The target is the HicB-like antitoxin of toxin-antitoxin system domain-containing protein from the Patescibacteria group, possibly a single domain of it.

Target sequence: MVISKPSQIKLSVSITKQGKRYVAYSPALDFVTSGRSETEARKRFAEGVLLFLEGLEEMGTTEEVLKSLGWERERKQWQPPKIVSHSSMSLRIPVAV

Starting nanobody, numbered sequentially rather than by an antibody scheme: QVQLQESGGGLVQAGGSLRLSCAASGNTDDIFFTGWYRQAPGKEREFVAGIYSDHAISADSVKGRFTISRDNAKNTVYLQMNSLKPEDTAVYYCAARVSVDSGKYWGQGTQVTVSS

Co-folded model of the target and the binder:
């Protein structure tokens, strides 16, 4: 079990500034945290993900939740959804914004 | 640094509904988990439903009947309890977390009694 033994996973994280806070988001976990700086947001993200995963194990909901997010269990380890591409799209907004 | 105030408990007949509220005050911007636990007489406190970031999670025993939601403008988390059963009778506690190194902050609890 991931929580019962040290292991490392890599998650894509985006950080945006929203007002006075920096918001960190993980598409793989659909997980959001924030902080008063980018550094704080990264730290709180790492803390939050660990507590999230520990909470899922405590509640017995790990398999249900991770599968709903597109994770798969392979060789007795959970693997995040595969990132196929990252890109930007230019779109014309039909009304004044 | 966080205080939690529960409300909305009471006596209801089986099949009825109640809505619990958990209002948070203090350093509420730091909260990343808020949830509901319950404890029936002679039993251990058990998880009911919670919100991590934007994920609402509930225990199997209440899935489909209880819905948790959050109003960030009011710093309040709600537990909508429908189709209540006598087995749901318990003291319901709100809990919150703000960091890895701290335990949970707890409210005082609110009694929910479901009569048959």
């Amino acid at each position: 079990m991931v929580i019962s033994k040290p292991s490392q996973i890599k998650l894509s994280v985006s950080i945006t500034k929203q007002g006075k806070r920096y918001v960190a988001y993980s598409p793989a976990l659909d997980f959001v945290t924030s902080g008063r700086s980018e550094t704080e947001a990264r730290k709180r993200f790492a803390e939050g993900v660990l507590l999230f995963l520990e909470g899922l194990e405590e509640m017995g909901t790990t398999e249900e939740v991770l599968k709903s997010l597109g994770w798969e269990r392979e060789r007795k380890q959970w693997q995040p959804p595969k990132i196929v591409s990252h890109s930007s799209m230019s779109l014309r907004i039909p009304v004044a914004v | 640094q966080v205080q939690l105030q529960e409300s909305g408990g009471g006596l209801v007949q089986a099949g009825g509904s109640l809505r619990l509220s958990c209002a948070a005050s203090g350093n509420t911007d730091d909260i990343f988990f808020t949830g509901w636990y319950r404890q029936a007489p002679g039993k251990e406190r058990e998880f009911v439903a919670g919100i991590y970031s934007d994920h609402a999670i509930s225990a199997d025993s209440v899935k489909g009947r209880f819905t948790i939601s959050r109003d960030n403008a009011k710093n309040t988390v709600y537990l909508q309890m429908n189709s209540l059963k006598p087995e749901d009778t318990a003291v319901y506690y709100c809990a919150a977390r703000v960091s890895v190194d701290s335990g949970k902050y707890w409210g005082q609890g609110t009694q929910v009694t479901v009569s048959s």

Every structure and binding outcome here is computed, and none has been measured.

The Phe32Asp/Ser53Leu/His55Asn mutant is predicted to be less able to bind the target. In the starting design, binder Phe32 in CDR1 lies against target Arg44, Gly48 and Leu51. In CDR2, Ser53 hydrogen-bonds to the backbone of target Val32, and His55 to that of target Leu29 and Asp30. The mutant has no reliable pose, so the loss cannot be traced to one mutation. The starting design remains the parent, the best design so far.

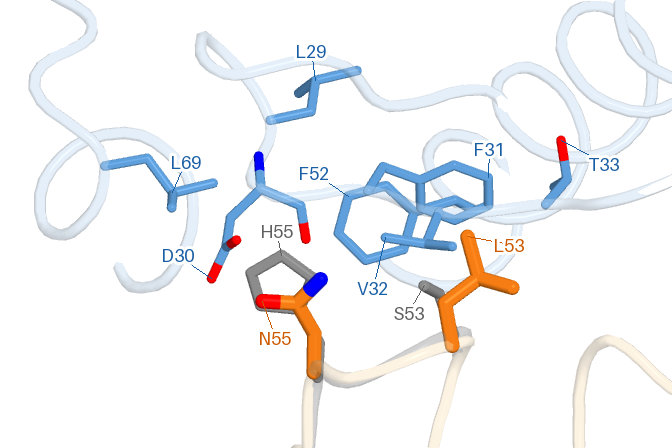
His55Asn and Ser53Leu are laid onto the parent's pose near target Asp30, Phe31 and Val32, with old side chains gray, new ones orange and target residues blue. The close-ups each come from a single predicted structure, whose polar contacts are dashed; some don't hold up in repeat predictions, and the text doesn't count them.

For Asp29Glu/Asp54Asn/His55Arg, predicted binding moves upward. The longer Glu29 forms a salt bridge with target Arg21, which Asp29 only grazed. Arg55 trades the histidine's backbone hydrogen bonds for a salt bridge with target Asp30, and Asn54 lightly touches that same residue. The pose shifts, bringing binder Phe32 against target Phe31 and Phe52. Better charge pairing is a likely explanation, although no mutation is isolated. This mutant becomes the parent.

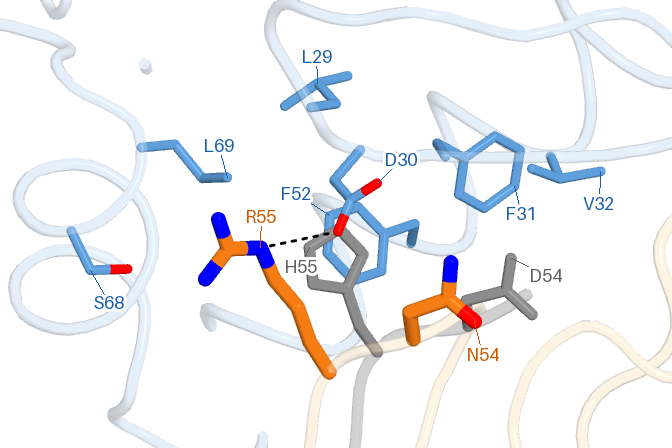
His55Arg and Asp54Asn are shown near target Leu29, Asp30, Phe31 and Leu69.

Phe33Leu/Ile57Leu/Ser58Glu probably makes no real difference to predicted affinity. In a shifted pose, binder position 33 moves from target Met59 to Leu51, position 57 keeps target Val65 but leaves Thr61, and Glu58 finds no lasting partner. Nonpolar contacts seem to be exchanged rather than added, and the parent is kept.

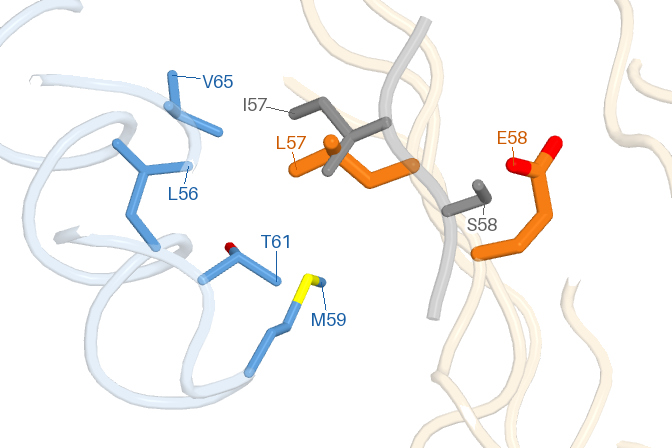
Ile57Leu and Ser58Glu are shown with target Leu56, Met59, Thr61 and Val65.

The interaction made by the Phe32Asn mutant is predicted to be far weaker than the parent's. The binder's ring had rested on target Phe31, Leu51 and Phe52, and without it no dependable pose emerges. In this parent, a small polar amide apparently cannot replace that hydrophobic contact. The mutation is set aside.

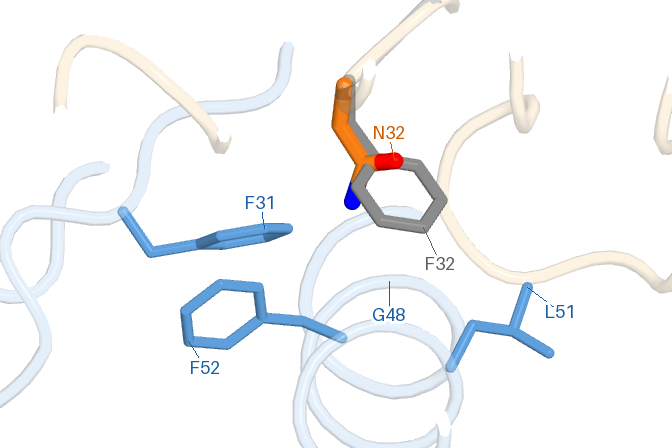
Phe32Asn is laid onto the parent's pose beside target Phe31, Leu51 and Phe52.

Assessed in the model, Ser53Gly underperforms the parent. The binder's serine touches target Phe31 and hydrogen-bonds to the backbone of Val32, whereas glycine holds no consistent contact. Losing this small anchor on the target's strand probably accounts for the decline, and the parent stands.

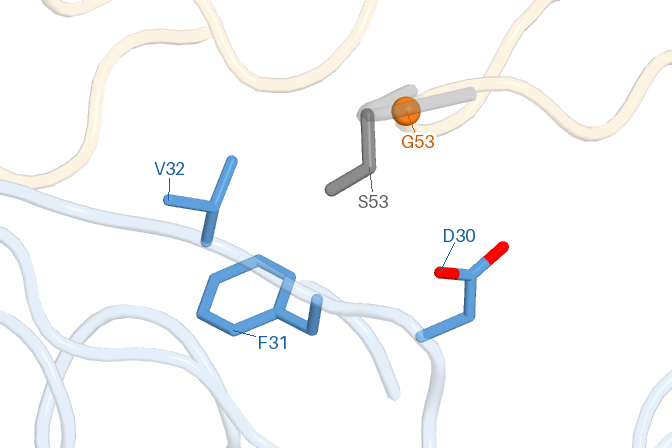
Ser53Gly is shown beside target Asp30, Phe31 and Val32.

With Asp30Leu/Ser53Leu/Ser102Asn in place, the binder is expected to bind much worse. Leucine cannot reproduce the salt bridge from binder Asp30 to target Arg44, and it adds bulk where Ser53 sat close to the strand. Ser102 in CDR3 had only brushed target Leu51. No reliable pose is available to separate these effects, and the mutant is dropped.

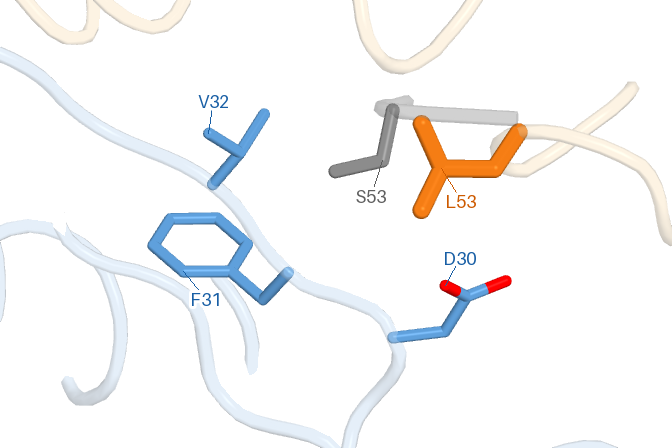
Ser53Leu is shown with target Asp30, Phe31 and Val32.

The Glu29Trp/Asp30Glu/Tyr52Lys mutant is likewise predicted to be far less able to bind. It removes the acid paired with target Arg21, lengthens the one paired with Arg44, and puts a charge where binder Tyr52 met target Phe31 and Phe52. Lysine seems a poor match for those rings, but the pose is too uncertain to confirm this. The parent is retained.

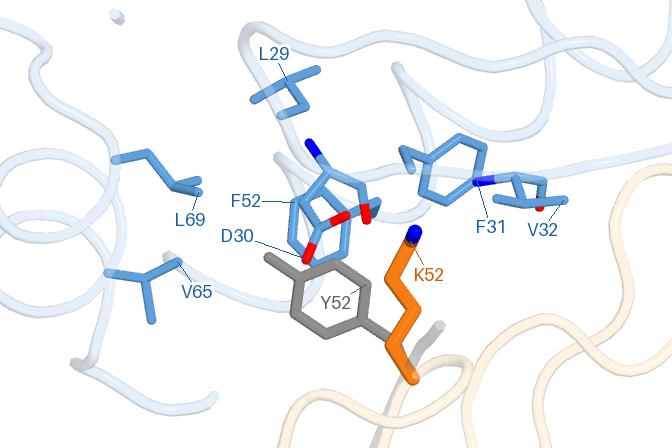
Tyr52Lys is laid onto the parent's pose near target Phe31 and Phe52.

For Phe32Gly/Phe33Trp/Tyr52Thr, predicted binding falls steeply. The binder loses both rings that lay on target Phe31 and Phe52, while the residue touching target Met59 grows larger. Stripping so much hydrophobic surface may explain why no convincing pose forms. None of these mutations is kept.

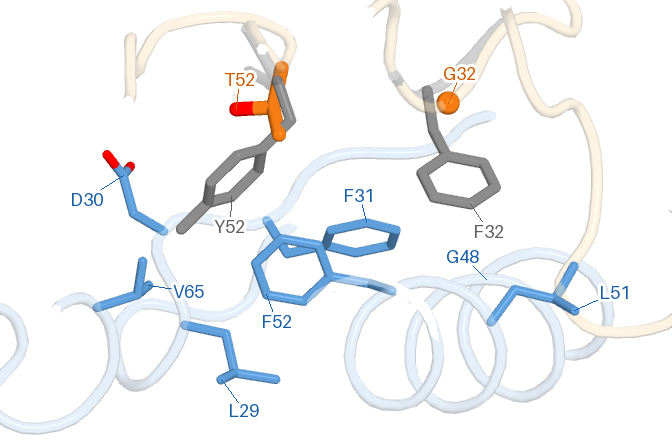
Tyr52Thr and Phe32Gly are laid onto the parent's pose near target Phe31, Leu51 and Phe52.

Gly103Pro probably brings a loss in predicted affinity. Neither residue at this CDR3 position makes steady contact, yet binder Phe32 moves from target Phe31 and Phe52 to Thr33 and Arg44, and binder Phe33 leaves Met59. Proline restricts the backbone, so it may act indirectly in this parent, which is kept.

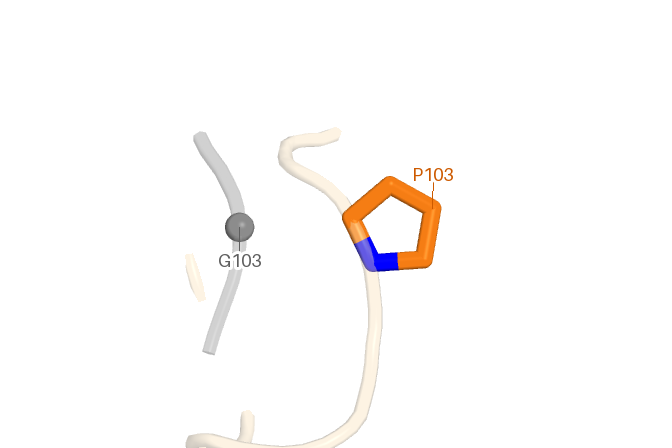
Gly103Pro is shown, with no target residue close enough to draw.

The interaction made by the Ser58Tyr mutant is predicted to keep the parent's strength. The binder's serine scarcely reaches target Glu64, and tyrosine settles on no partner. A larger side chain appears to offer little here, so the parent is unchanged.

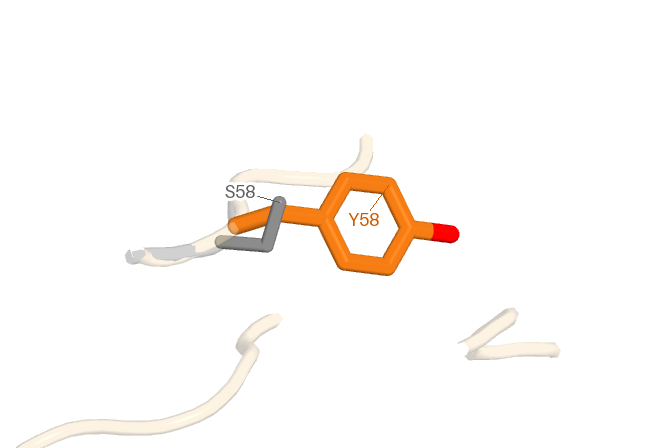
Ser58Tyr is shown, with no target residue within drawing range.

In the model, Asp30Arg performs like the parent. Reversing this binder charge reduces the salt bridge with target Arg44 to a glancing contact. The pose shifts, however, and binder Arg55 gains contact with target Phe52 and Val65, which may compensate. The bridge seems dispensable, but the mutation is not adopted.

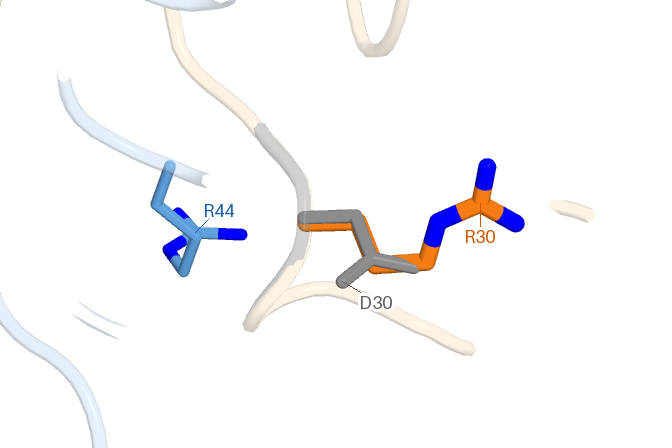
Asp30Arg is shown near target Arg44, with the old binder laid onto the new pose.

With Phe32Asn/Thr34Met/Ser53Gly in place, the binder is predicted to bind better. The pose shifts, and Asn32 hydrogen-bonds to target Arg44 and rests on Gly48, away from the aromatic patch. Gly53 only skims target Phe31 and Val32, and Met34 makes no stable contact. Binder Glu29 gains a salt bridge and a backbone hydrogen bond to Arg44, despite approaching the like charge of target Glu40, while binder Asp30 loses its bridge.

Phe32Asn and Ser53Gly were each unfavorable alone, so their effects depend on context. Together with Thr34Met, they may permit a seating in which the amide has a polar partner. This mutant becomes the parent.

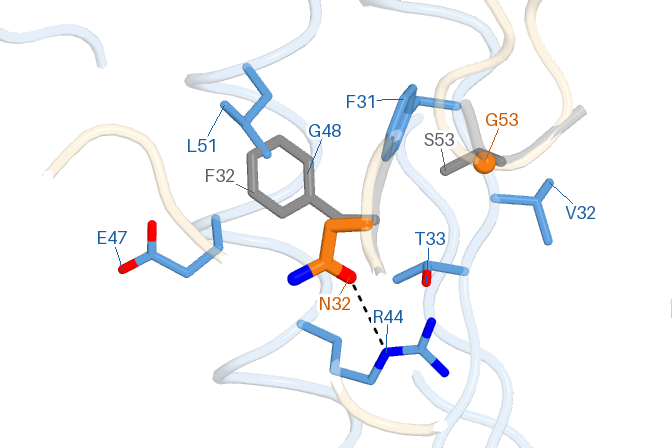
Phe32Asn and Ser53Gly are shown with target Phe31, Val32, Arg44 and Gly48, the old binder laid onto the new pose.

The Asn32Thr/Tyr52Phe/Ile57Leu mutant is predicted to be much less able to bind. Thr32 lies against target Leu51 and gives up the hydrogen bond to Arg44, and binder Glu29 loses its bridges to Arg21 and Arg44. Binder Phe52 and Leu57 remain on the hydrophobic helix face. The damage may therefore lie in the polar network of CDR1, though no single mutation can be blamed. The parent stays.

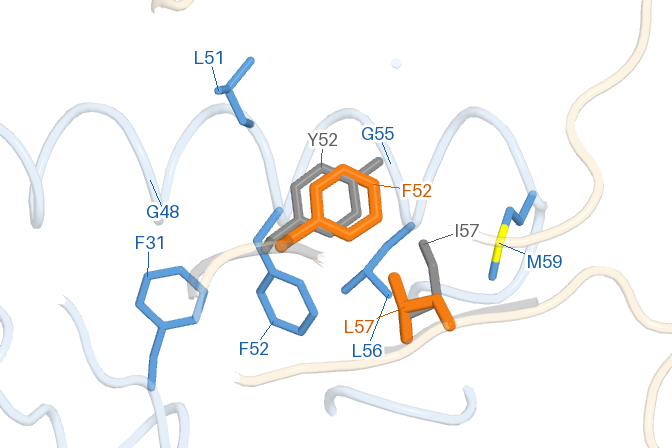
Tyr52Phe and Ile57Leu are shown against target Leu51, Phe52, Leu56 and Met59.

For Ile31Leu/Gly53Asp/Ala59Asp, predicted binding drops sharply. Leu31 preserves the backbone hydrogen bond to target Arg44, and Asp53 adds a salt bridge to Arg44 and a hydrogen bond to Thr33. However, Asp59 presses a charge against nonpolar target Met59, and binder Glu29 loses its Arg21 bridge and its backbone bond to Arg44. The new contacts apparently fail to repay these costs, and the mutant is discarded.

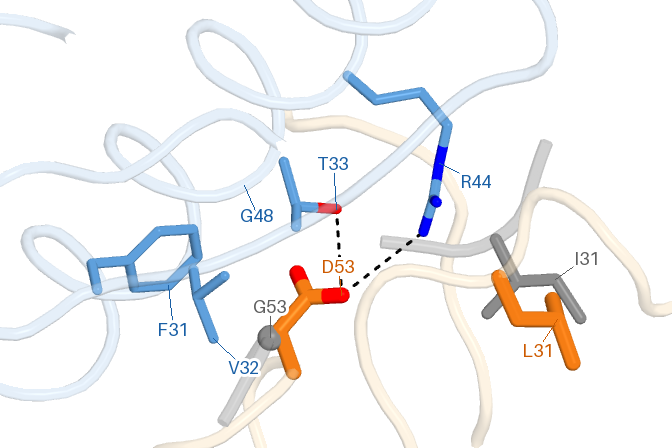
Gly53Asp and Ile31Leu are shown with target Phe31, Thr33 and Arg44.

Val98Glu probably gives a gain in predicted affinity. Both side chains at this CDR3 position make only marginal contact with target Glu47 and Leu51. Elsewhere, binder Val100 gains target Glu54, while binder Tyr52 leaves Phe31 and binder Lys63 loses its bridge to Glu64. These contacts do not clearly explain the gain. The mutation is carried forward into a new parent.

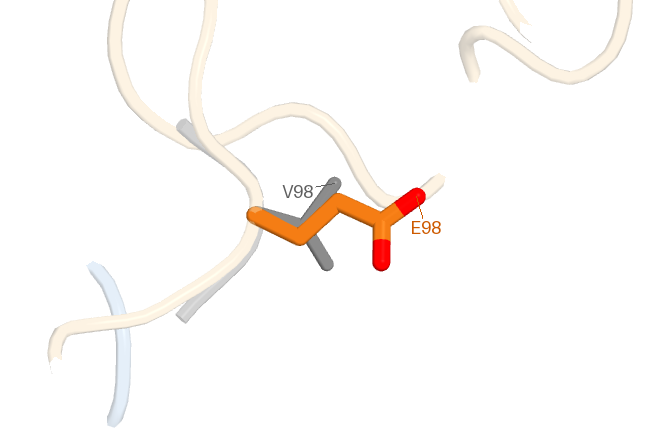
Val98Glu is shown, with no target residue near enough to appear.

The interaction made by the Tyr52Lys/Glu98Trp/Ser99Glu mutant is predicted to lose much of its strength. Lysine replaces the ring on target Leu51 and Phe52, tryptophan adds bulk to CDR3, and glutamate puts an acid where Ser99 touched target Glu47. Charge mismatch is plausible, but no trustworthy pose supports a firm account. The parent is kept.

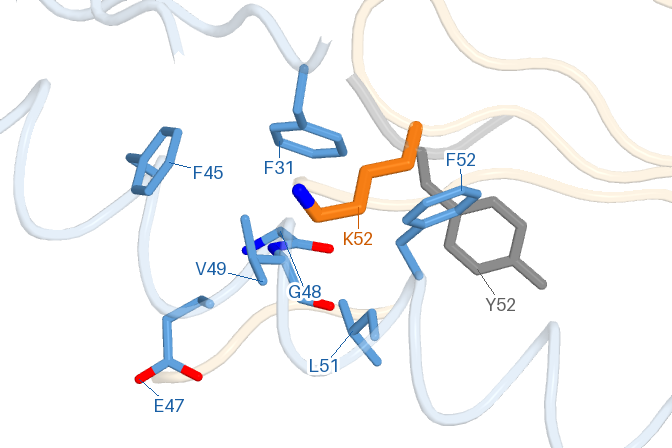
Tyr52Lys is laid onto the parent's pose near target Phe31, Leu51 and Phe52.

Assessed computationally, Glu29Asp/Tyr52Phe/Gly103Pro performs like the parent. The shorter Asp29 loses both salt bridges, and Pro103 makes no steady contact. Binder Phe52 keeps the tyrosine's partners and adds target Phe31 and Gly55, while framework Tyr37 hydrogen-bonds to target Glu58. These gains may offset the losses, and the tyrosine hydroxyl at 52 appears unnecessary. The parent remains.

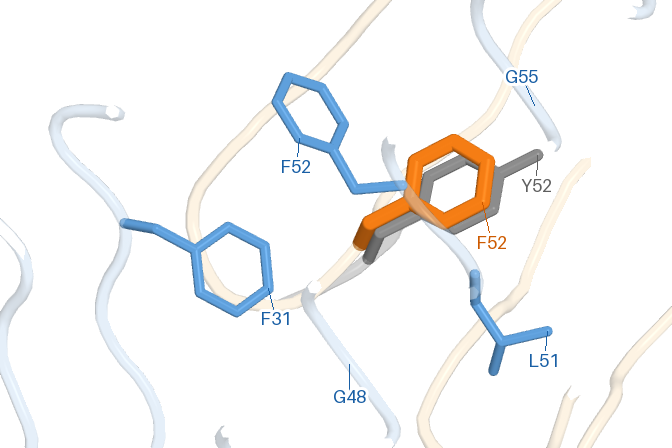
Tyr52Phe is shown against target Phe31, Leu51, Phe52 and Gly55.

With Arg55Lys in place, the binder is expected to bind about equally well. Lysine keeps the salt bridge to target Asp30 and the contacts with Phe31 and Phe52, and adds hydrogen bonds to the backbone of target Leu29 and Asp30. Either long, basic side chain seems to serve, and arginine is retained.

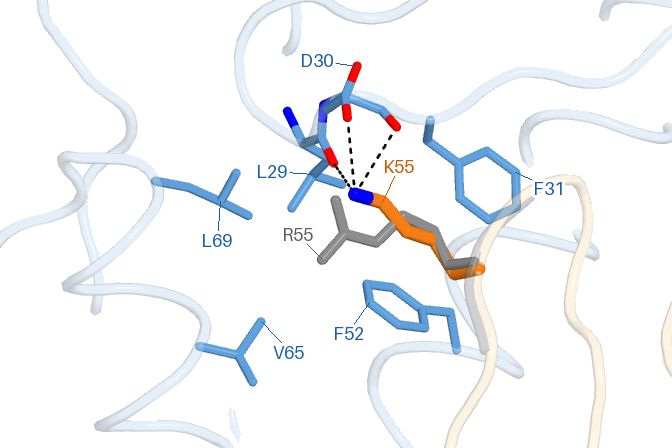
Arg55Lys is shown with target Leu29, Asp30, Phe31 and Phe52.

The Glu29Asp/Ile31Phe/Arg55Phe mutant is predicted to be far less able to bind. Phe55 still lies on the target's aromatic rings but cannot form the salt bridge to target Asp30. Phe31 in the binder loses the backbone hydrogen bond to target Arg44, and Asp29 pairs with target Arg36 instead of Arg21 and Arg44. Because Glu29Asp was tolerated in another combination, the other two mutations are the likelier causes. The parent is kept.

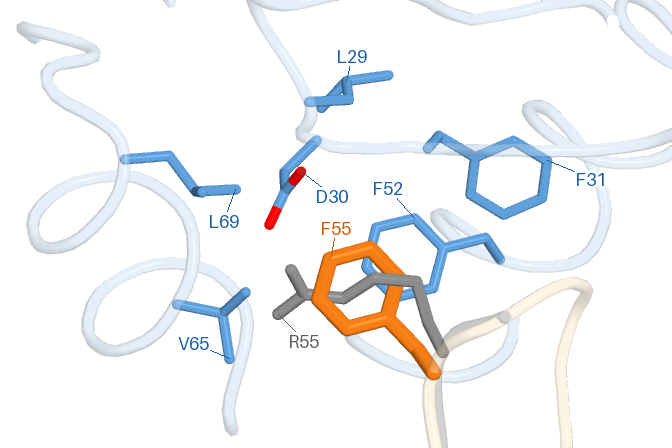
Arg55Phe is shown with target Leu29, Asp30, Phe31 and Phe52.

The best design is thus Asp29Glu/Phe32Asn/Thr34Met/Ser53Gly/Asp54Asn/His55Arg/Val98Glu. It is predicted to bind far better than the start, with a confidently modelled interface.

Final sequence: QVQLQESGGGLVQAGGSLRLSCAASGNTEDINFMGWYRQAPGKEREFVAGIYGNRAISADSVKGRFTISRDNAKNTVYLQMNSLKPEDTAVYYCAARESVDSGKYWGQGTQVTVSS

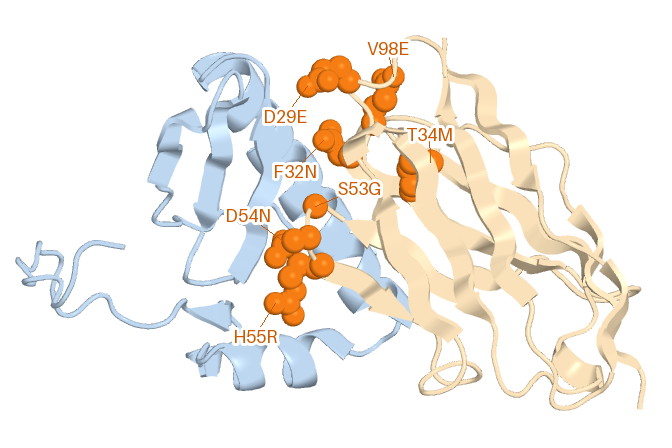
The final complex shows the target in pale blue and the binder in pale orange, with side chains that differ from the start as orange spheres.

The predictions favor a binder that covers this target's hydrophobic helix face and makes polar contacts around it. That cover comes from an aromatic residue at binder position 52 on target Leu51 and Phe52, Ile57 on Leu56 and Met59, framework Phe47 on Met59, and Val100 on Leu50 and Leu51. In CDR1, Glu29 pairs with target Arg21 and Arg44, and Asn32 and the backbone of Ile31 also hold Arg44. In CDR2, Asn54 hydrogen-bonds to the backbone of target Asp30 and Val32, and arginine or lysine at 55 pairs with that Asp30. In CDR3, Arg97 bridges to target Glu54, and Glu98 is favored for reasons that remain unclear.

The predictions disfavor combinations that remove the ring at binder position 52, add bulk at 53, remove the positive charge at 55, or place acids against target Glu47 or Met59, although these were never tested singly. Asn32 and Gly53 are favored as a set with Met34, and introducing either alone is best avoided.